A lysine on a helix, just past a short loop, is the landmark of this site on a DUF2087 domain-containing protein from Deinococcus. Arginines and another lysine add to the site's positive charge, while alanines and a phenylalanine offer nonpolar surface.

The target sequence: MSLTSLVQGSADVPFVEDPYEQRVLRAFLRGGKLLQIPAQRKKRDVVLRFLAGLFEPERRYPEAEVNALLGEYHPDFFTLRRELVGAGLLEREQGEYWRPEPTETPSRL

The starting design, an 88-residue minibinder: SYSIKEIVEEVLKKFPFVEIENIVPGDNFAGLRIPKSIGEEKAEEVRNFIIEKFGLSEKQVTADYDDPENYFIDIDLDAEGGAEEQQQ

All structures and binding effects described here are computed, with none measured.

That landmark is the target's Lys43, and the loop includes Gln36, Ala39 and Gln40. The binder faces the site with its beta strands and neighbouring loops. Each candidate is an edit to the binder, made on the running best, which at first is the starting design.

If I introduce E21R, does predicted binding go down?

Prediction: Yes, it drops sharply. Glu21, on the binder's first strand, rests against the target's Phe28 and Ala39, makes a backbone hydrogen bond to Gln36, and hydrogen bonds to the backbone of Ala39 and Gln40. With arginine, the binder has no reliable placement. A carboxylate can accept hydrogen bonds from backbone amides and an arginine side chain cannot, which may explain the loss.

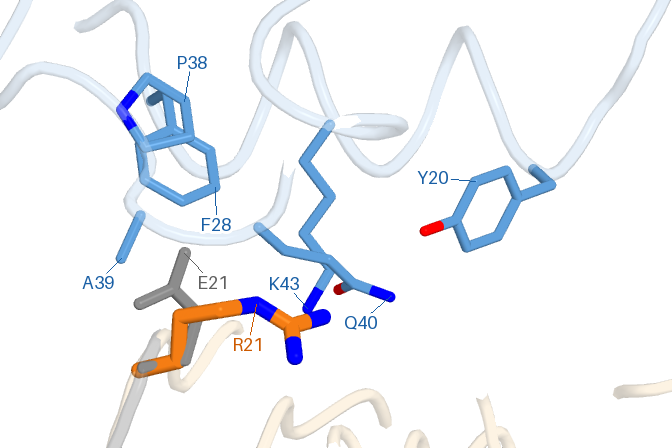
E21R laid onto the earlier pose, with the old side chain in gray, the new one in orange and target residues, including Phe28, Ala39 and Gln40, in blue. The close-ups each come from a single predicted structure, whose polar contacts are dashed; a bond that most other predictions lack is treated as absent in the text.

Is there any computed binding penalty from D74K?

Prediction: Yes, a large one. Asp74, on the binder's fourth strand, forms a salt bridge with the target's Lys43. Lysine puts like charges together, and repulsion is a plausible reason that no convincing complex emerges.

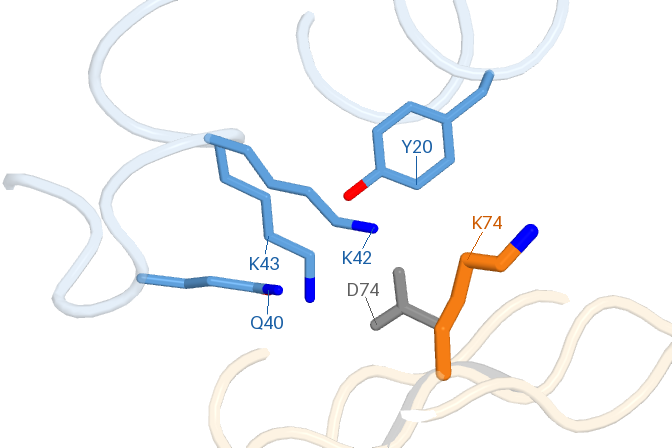
D74K laid onto the earlier pose, with the target's Gln40, Lys42 and Lys43.

Would F29Y strengthen the binder's modelled grip on the target?

Prediction: No, binding stays roughly where it was. Phe29, on the binder's second strand, lies against the target's Arg23, Val24 and Ala27. Tyrosine keeps Arg23 and Ala27, leaves Val24 and hydrogen bonds to Lys43. The binder's Glu21 and Asp27 gain salt bridges to the target's Lys43 and Arg30 respectively, while its Asn22 trades Ala27 packing and a Lys43 hydrogen bond for a bond to Ala27's backbone. Gains and losses seem to cancel, and Phe29 stays.

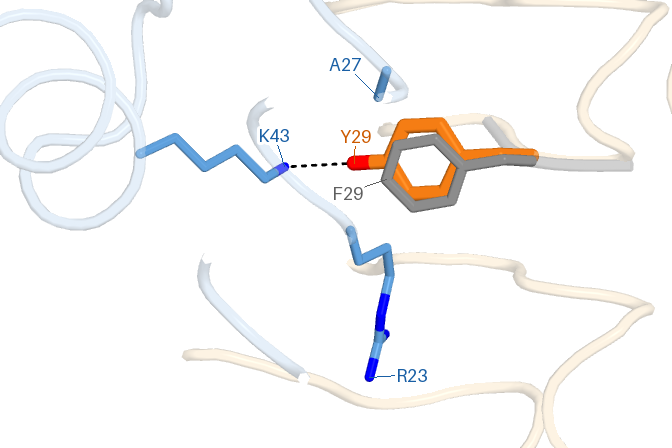
F29Y with the old binder laid onto the new pose, beside the target's Arg23, Ala27 and Lys43.

Following D74R, how does the candidate's predicted binding compare with that of the running best?

Prediction: It binds far worse. The binder gives up its Asp74 salt bridge to the target's Lys43 and finds no settled position. Arginine offers more reach and several hydrogen bond donors, but these are probably of little use opposite a lysine, itself a positively charged donor.

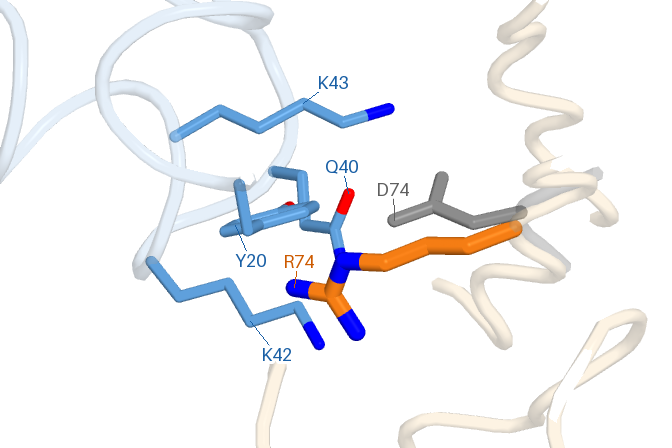
D74R overlaid on the earlier pose, with the target's Tyr20, Lys42 and Lys43.

What is the computed binding consequence of D74T?

Prediction: Greatly reduced binding. Threonine is small, neutral and usually comfortable in a strand, yet this candidate cannot be placed with confidence either. Avoiding repulsion is apparently not enough, which suggests that the salt bridge to the target's Lys43 matters in itself.

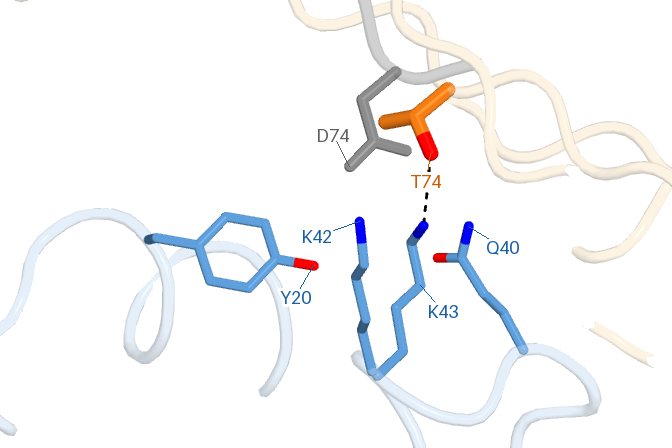
D74T with the target's Tyr20, Gln40, Lys42 and Lys43.

Is D66E predicted to strengthen or weaken binding?

Prediction: Neither; it stays about the same. Position 66 lies in a binder loop, where neither acid keeps a lasting contact with the target, so the extra length probably matters little. The binder's Asp27 loses its salt bridge to the target's Arg26 at no evident cost. The edit is not kept.

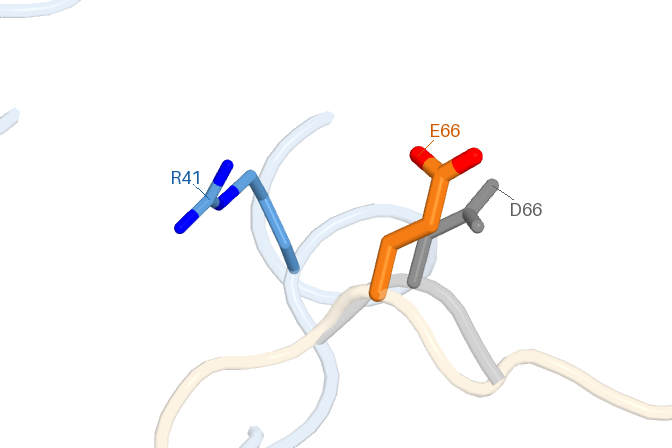
D66E with the target's Arg41.

If I introduce F72M, does modelled binding go down?

Prediction: Yes, it drops. Phe72, on the binder's fourth strand, covers Ala39 and Gln40 in the target's loop. Methionine touches only Gln40, and a new hydrogen bond from the binder's Asp67 to the backbone of the target's Arg41 does not make up the difference. A flexible chain seems to fit this loop less well than a broad, flat ring.

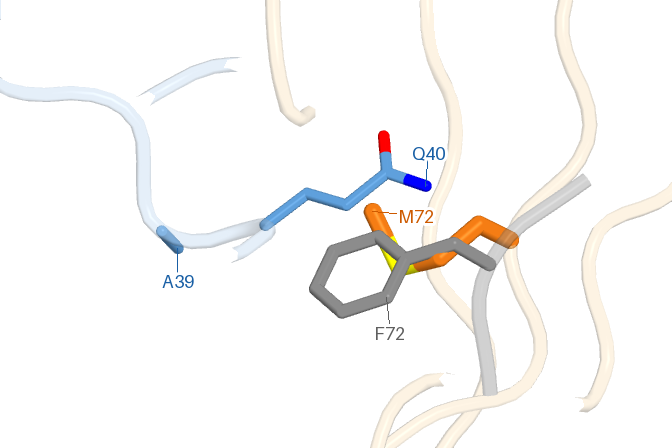
F72M beside the target's Ala39 and Gln40.

Is any binding penalty expected from N22V?

Prediction: None; it is a bonus. Asn22, on the binder's first strand, touches the target's Ala27 and Phe28 and hydrogen bonds to Lys43. Valine keeps only the Phe28 contact, but the binder's Glu21 now lies against Lys43 and forms a salt bridge with it, and the binder's Arg33 meets the target's Ala39. Valine favors strands and suits a nonpolar neighbour, and it may also free Lys43 for a charged partner. N22V is carried forward in the running best.

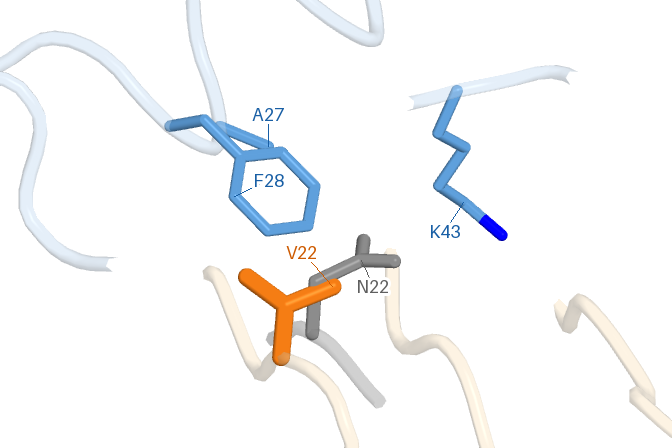
N22V with the target's Ala27, Phe28 and Lys43.

Would D74Q tighten the binder's predicted hold on the target?

Prediction: No, it weakens the hold severely. Glutamine could in principle hydrogen bond to the target's Lys43, but it cannot reproduce the salt bridge made by the binder's Asp74, and no dependable bound arrangement appears. Polarity without negative charge looks insufficient here.

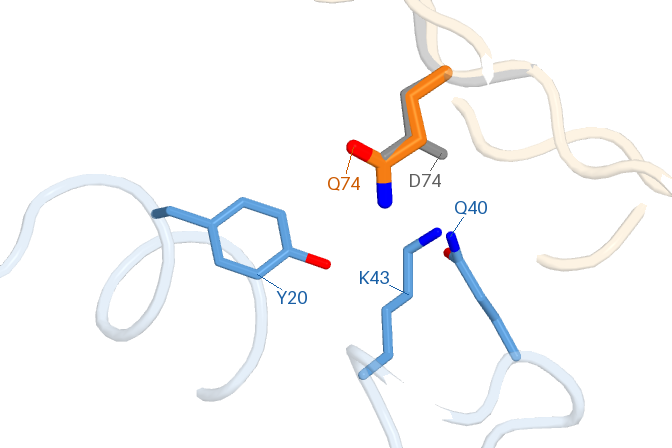
D74Q laid onto the earlier pose, with the target's Tyr20, Gln40 and Lys43.

Following P68L, how does the candidate compare with the running best in computed binding?

Prediction: It binds much worse. In the running best, Pro68 sits in a binder loop against the target's Arg41. With leucine, the binder's position becomes uncertain. Proline restricts the backbone and may hold this loop in a useful shape, though its contact alone does not explain so large a loss.

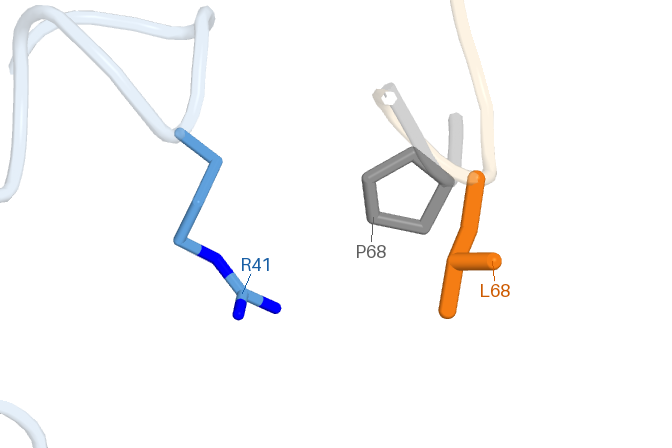
P68L overlaid on the earlier pose, beside the target's Arg41.

What does D76Q mean for modelled binding?

Prediction: Sharply reduced binding. Asp76, further along the binder's fourth strand, forms a salt bridge with the target's Arg23. The neutral amide leaves the candidate without a credible docking position, suggesting that this arginine also needs an oppositely charged partner.

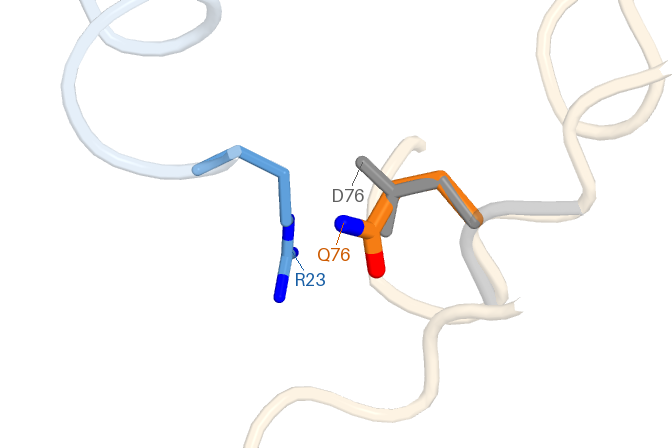
D76Q laid onto the earlier pose, with the target's Arg23.

Is F72V predicted to strengthen or weaken binding?

Prediction: It weakens it greatly. The binder loses the ring that lies over the target's Ala39 and Gln40, and no well-defined complex remains. Valine is nonpolar and suits a strand, but it is probably too short to cover the same surface.

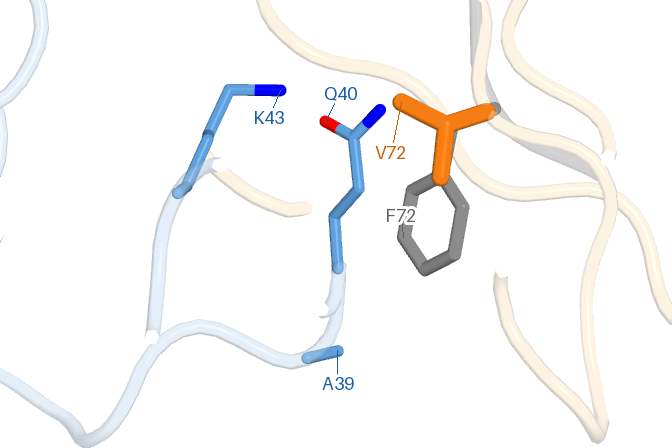
F72V overlaid on the earlier pose, with the target's Ala39, Gln40 and Lys43.

If I introduce D76F, does computed binding go down?

Prediction: Yes, steeply. An aromatic ring can stack against arginine, so it might seem a substitute for the binder's salt bridge to the target's Arg23. The candidate has no trustworthy placement, however, which points to the lost charge, perhaps compounded by added bulk.

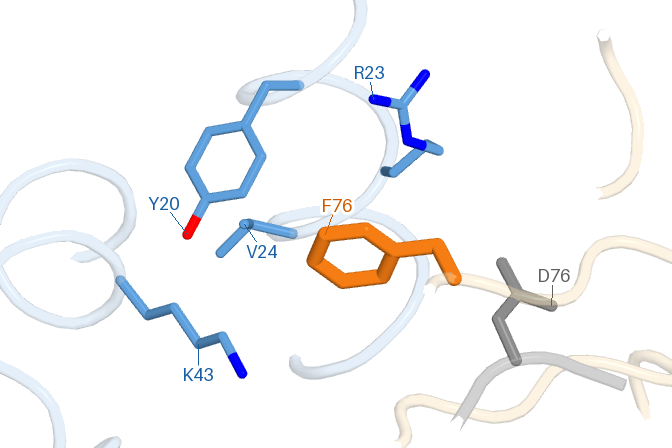
D76F with the target's Tyr20, Arg23, Val24 and Lys43.

Does E21V carry any predicted binding penalty?

Prediction: Yes, a heavy one. The binder's Glu21 now pairs with the target's Lys43 as well as bonding to the backbone of Ala39 and Gln40. A valine side chain can do neither, which is probably why the bound arrangement becomes unclear. The residue that helps at binder position 22 does not suit the job next door.

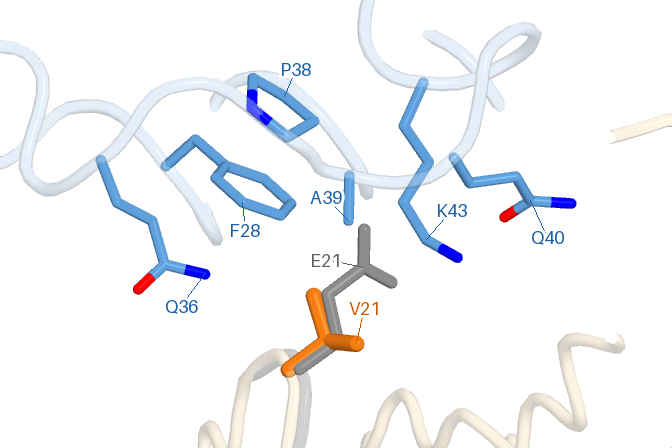
E21V laid onto the earlier pose, with the target's Phe28, Ala39, Gln40 and Lys43.

Would F29K strengthen the binder's computed grip?

Prediction: No, it weakens the grip drastically. In the running best, the binder's Phe29 nestles among the target's Arg23, Ala27 and Lys43. Lysine removes the ring and brings positive charge close to positive neighbours. Either change could explain why the candidate finds no convincing fit.

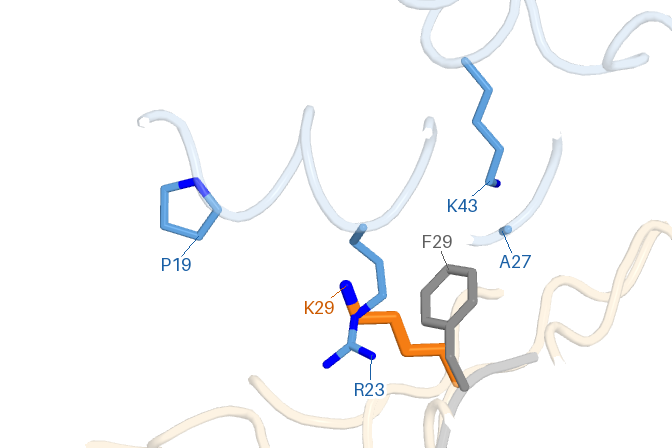
F29K overlaid on the earlier pose, with the target's Arg23, Ala27 and Lys43.

Following R33A, how does predicted binding compare with that of the running best?

Prediction: The candidate binds better. Arg33, on the binder's second strand, touches the target's Ala39. Alanine makes no persistent contact, while the binder's Asp67 settles against the target's Gln40. The contacts do not clearly explain the gain, but removing a long, positive side chain near a positive site may ease repulsion or crowding. R33A joins N22V in the running best.

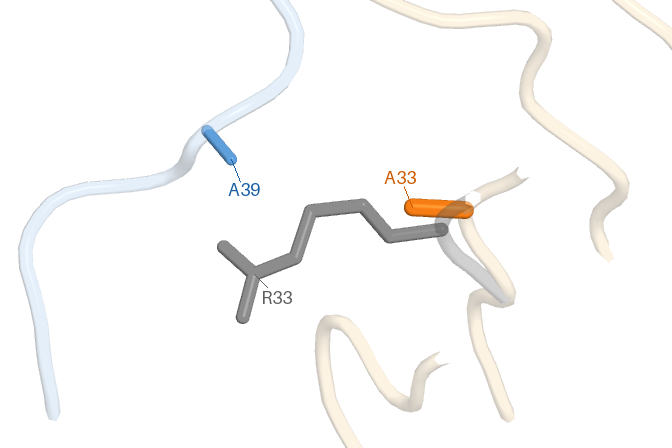
R33A with the target's Ala39.

What is the expected binding consequence of F29L?

Prediction: Reduced binding. Leucine still touches the target's Arg23 but no longer reaches Ala27 or Lys43. Arg23 also loses its salt bridges with the binder's Asp27 and Asp78 and its close packing with Asp76. Since tyrosine is tolerated here and leucine and lysine are not, an aromatic ring may both fill the space and position Arg23 for its partners.

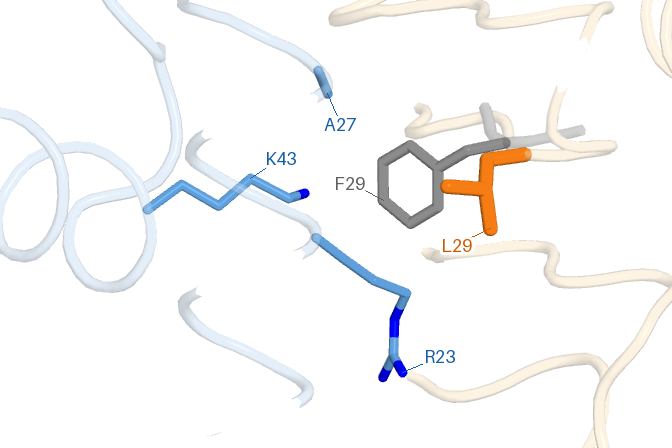
F29L beside the target's Arg23, Ala27 and Lys43.

Is D76W predicted to strengthen or weaken binding?

Prediction: It weakens it by a wide margin. The binder's Asp76 lies against the target's Arg23 and pairs with its charge, whereas the tryptophan candidate cannot be reliably positioned. As with glutamine and phenylalanine, the missing carboxylate is the likeliest cause.

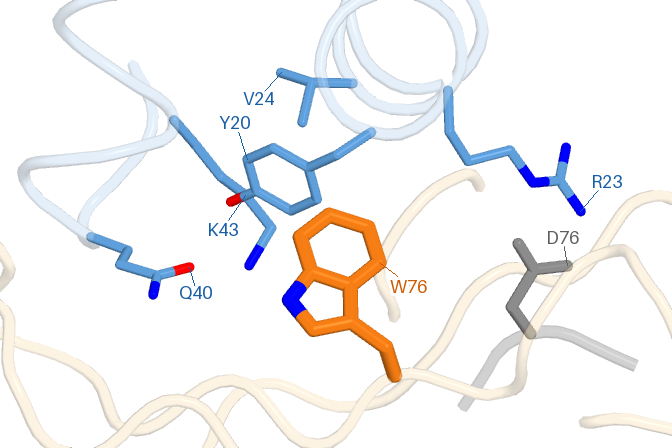
D76W laid onto the earlier pose, with the target's Tyr20, Arg23 and Val24.

If I introduce F72R, does predicted binding go down?

Prediction: Yes, it falls a long way. Arginine still contacts the target's Ala39 and Gln40, and only the packing of the binder's Asp64 against the target's Lys42 disappears. That hardly accounts for the size of the drop. A likely reason is that a positive group replaces a nonpolar ring near the target's basic residues, so similar contacts can conceal very different chemistry.

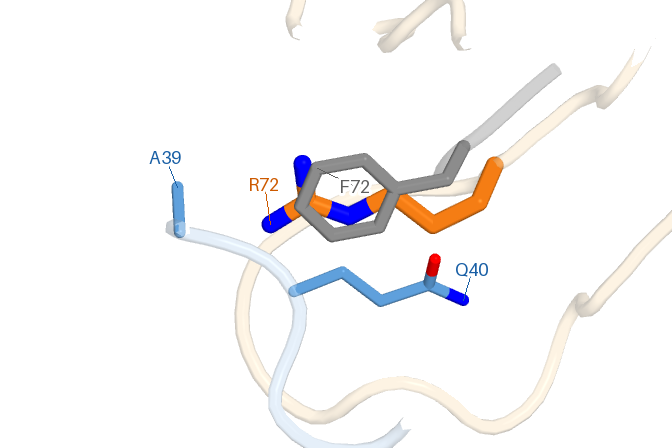
F72R beside the target's Ala39 and Gln40.

The best design overall carries N22V and R33A. It is predicted to bind far better than the starting design, and its interface is modelled with confidence.

Its sequence: SYSIKEIVEEVLKKFPFVEIEVIVPGDNFAGLAIPKSIGEEKAEEVRNFIIEKFGLSEKQVTADYDDPENYFIDIDLDAEGGAEEQQQ

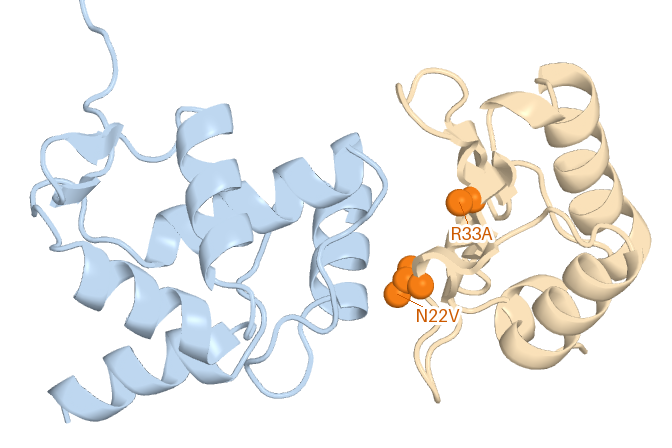
The whole final complex, with the target in pale blue, the binder in pale orange and the side chains changed by N22V and R33A as orange spheres.

Against this target, the predictions favor an acidic binder face. The binder's Glu21 meets the target's loop backbone and Lys43, its Asp74 also pairs with Lys43, and its Asp76 pairs with Arg23. Every replacement tried at these positions removes the negative charge and greatly lowers predicted binding. The binder's Asp27 and Asp78 also pair with the target's Arg23, and its Asp64 and Asp67 contact the stretch from Gln40 to Lys42, although no edit tests them.

Among these acids, the predictions favor aromatic rings: phenylalanine or tyrosine at binder position 29, against the target's Arg23, Ala27 and Lys43, and phenylalanine at position 72, over Ala39 and Gln40. They also prefer nonpolar valine to asparagine at binder position 22, beside the target's Phe28, and small, neutral alanine to arginine at position 33. They argue against neutralizing the key acids, exchanging the rings for nonaromatic side chains, replacing the binder's Pro68 with leucine, and adding positive charge to the binding face.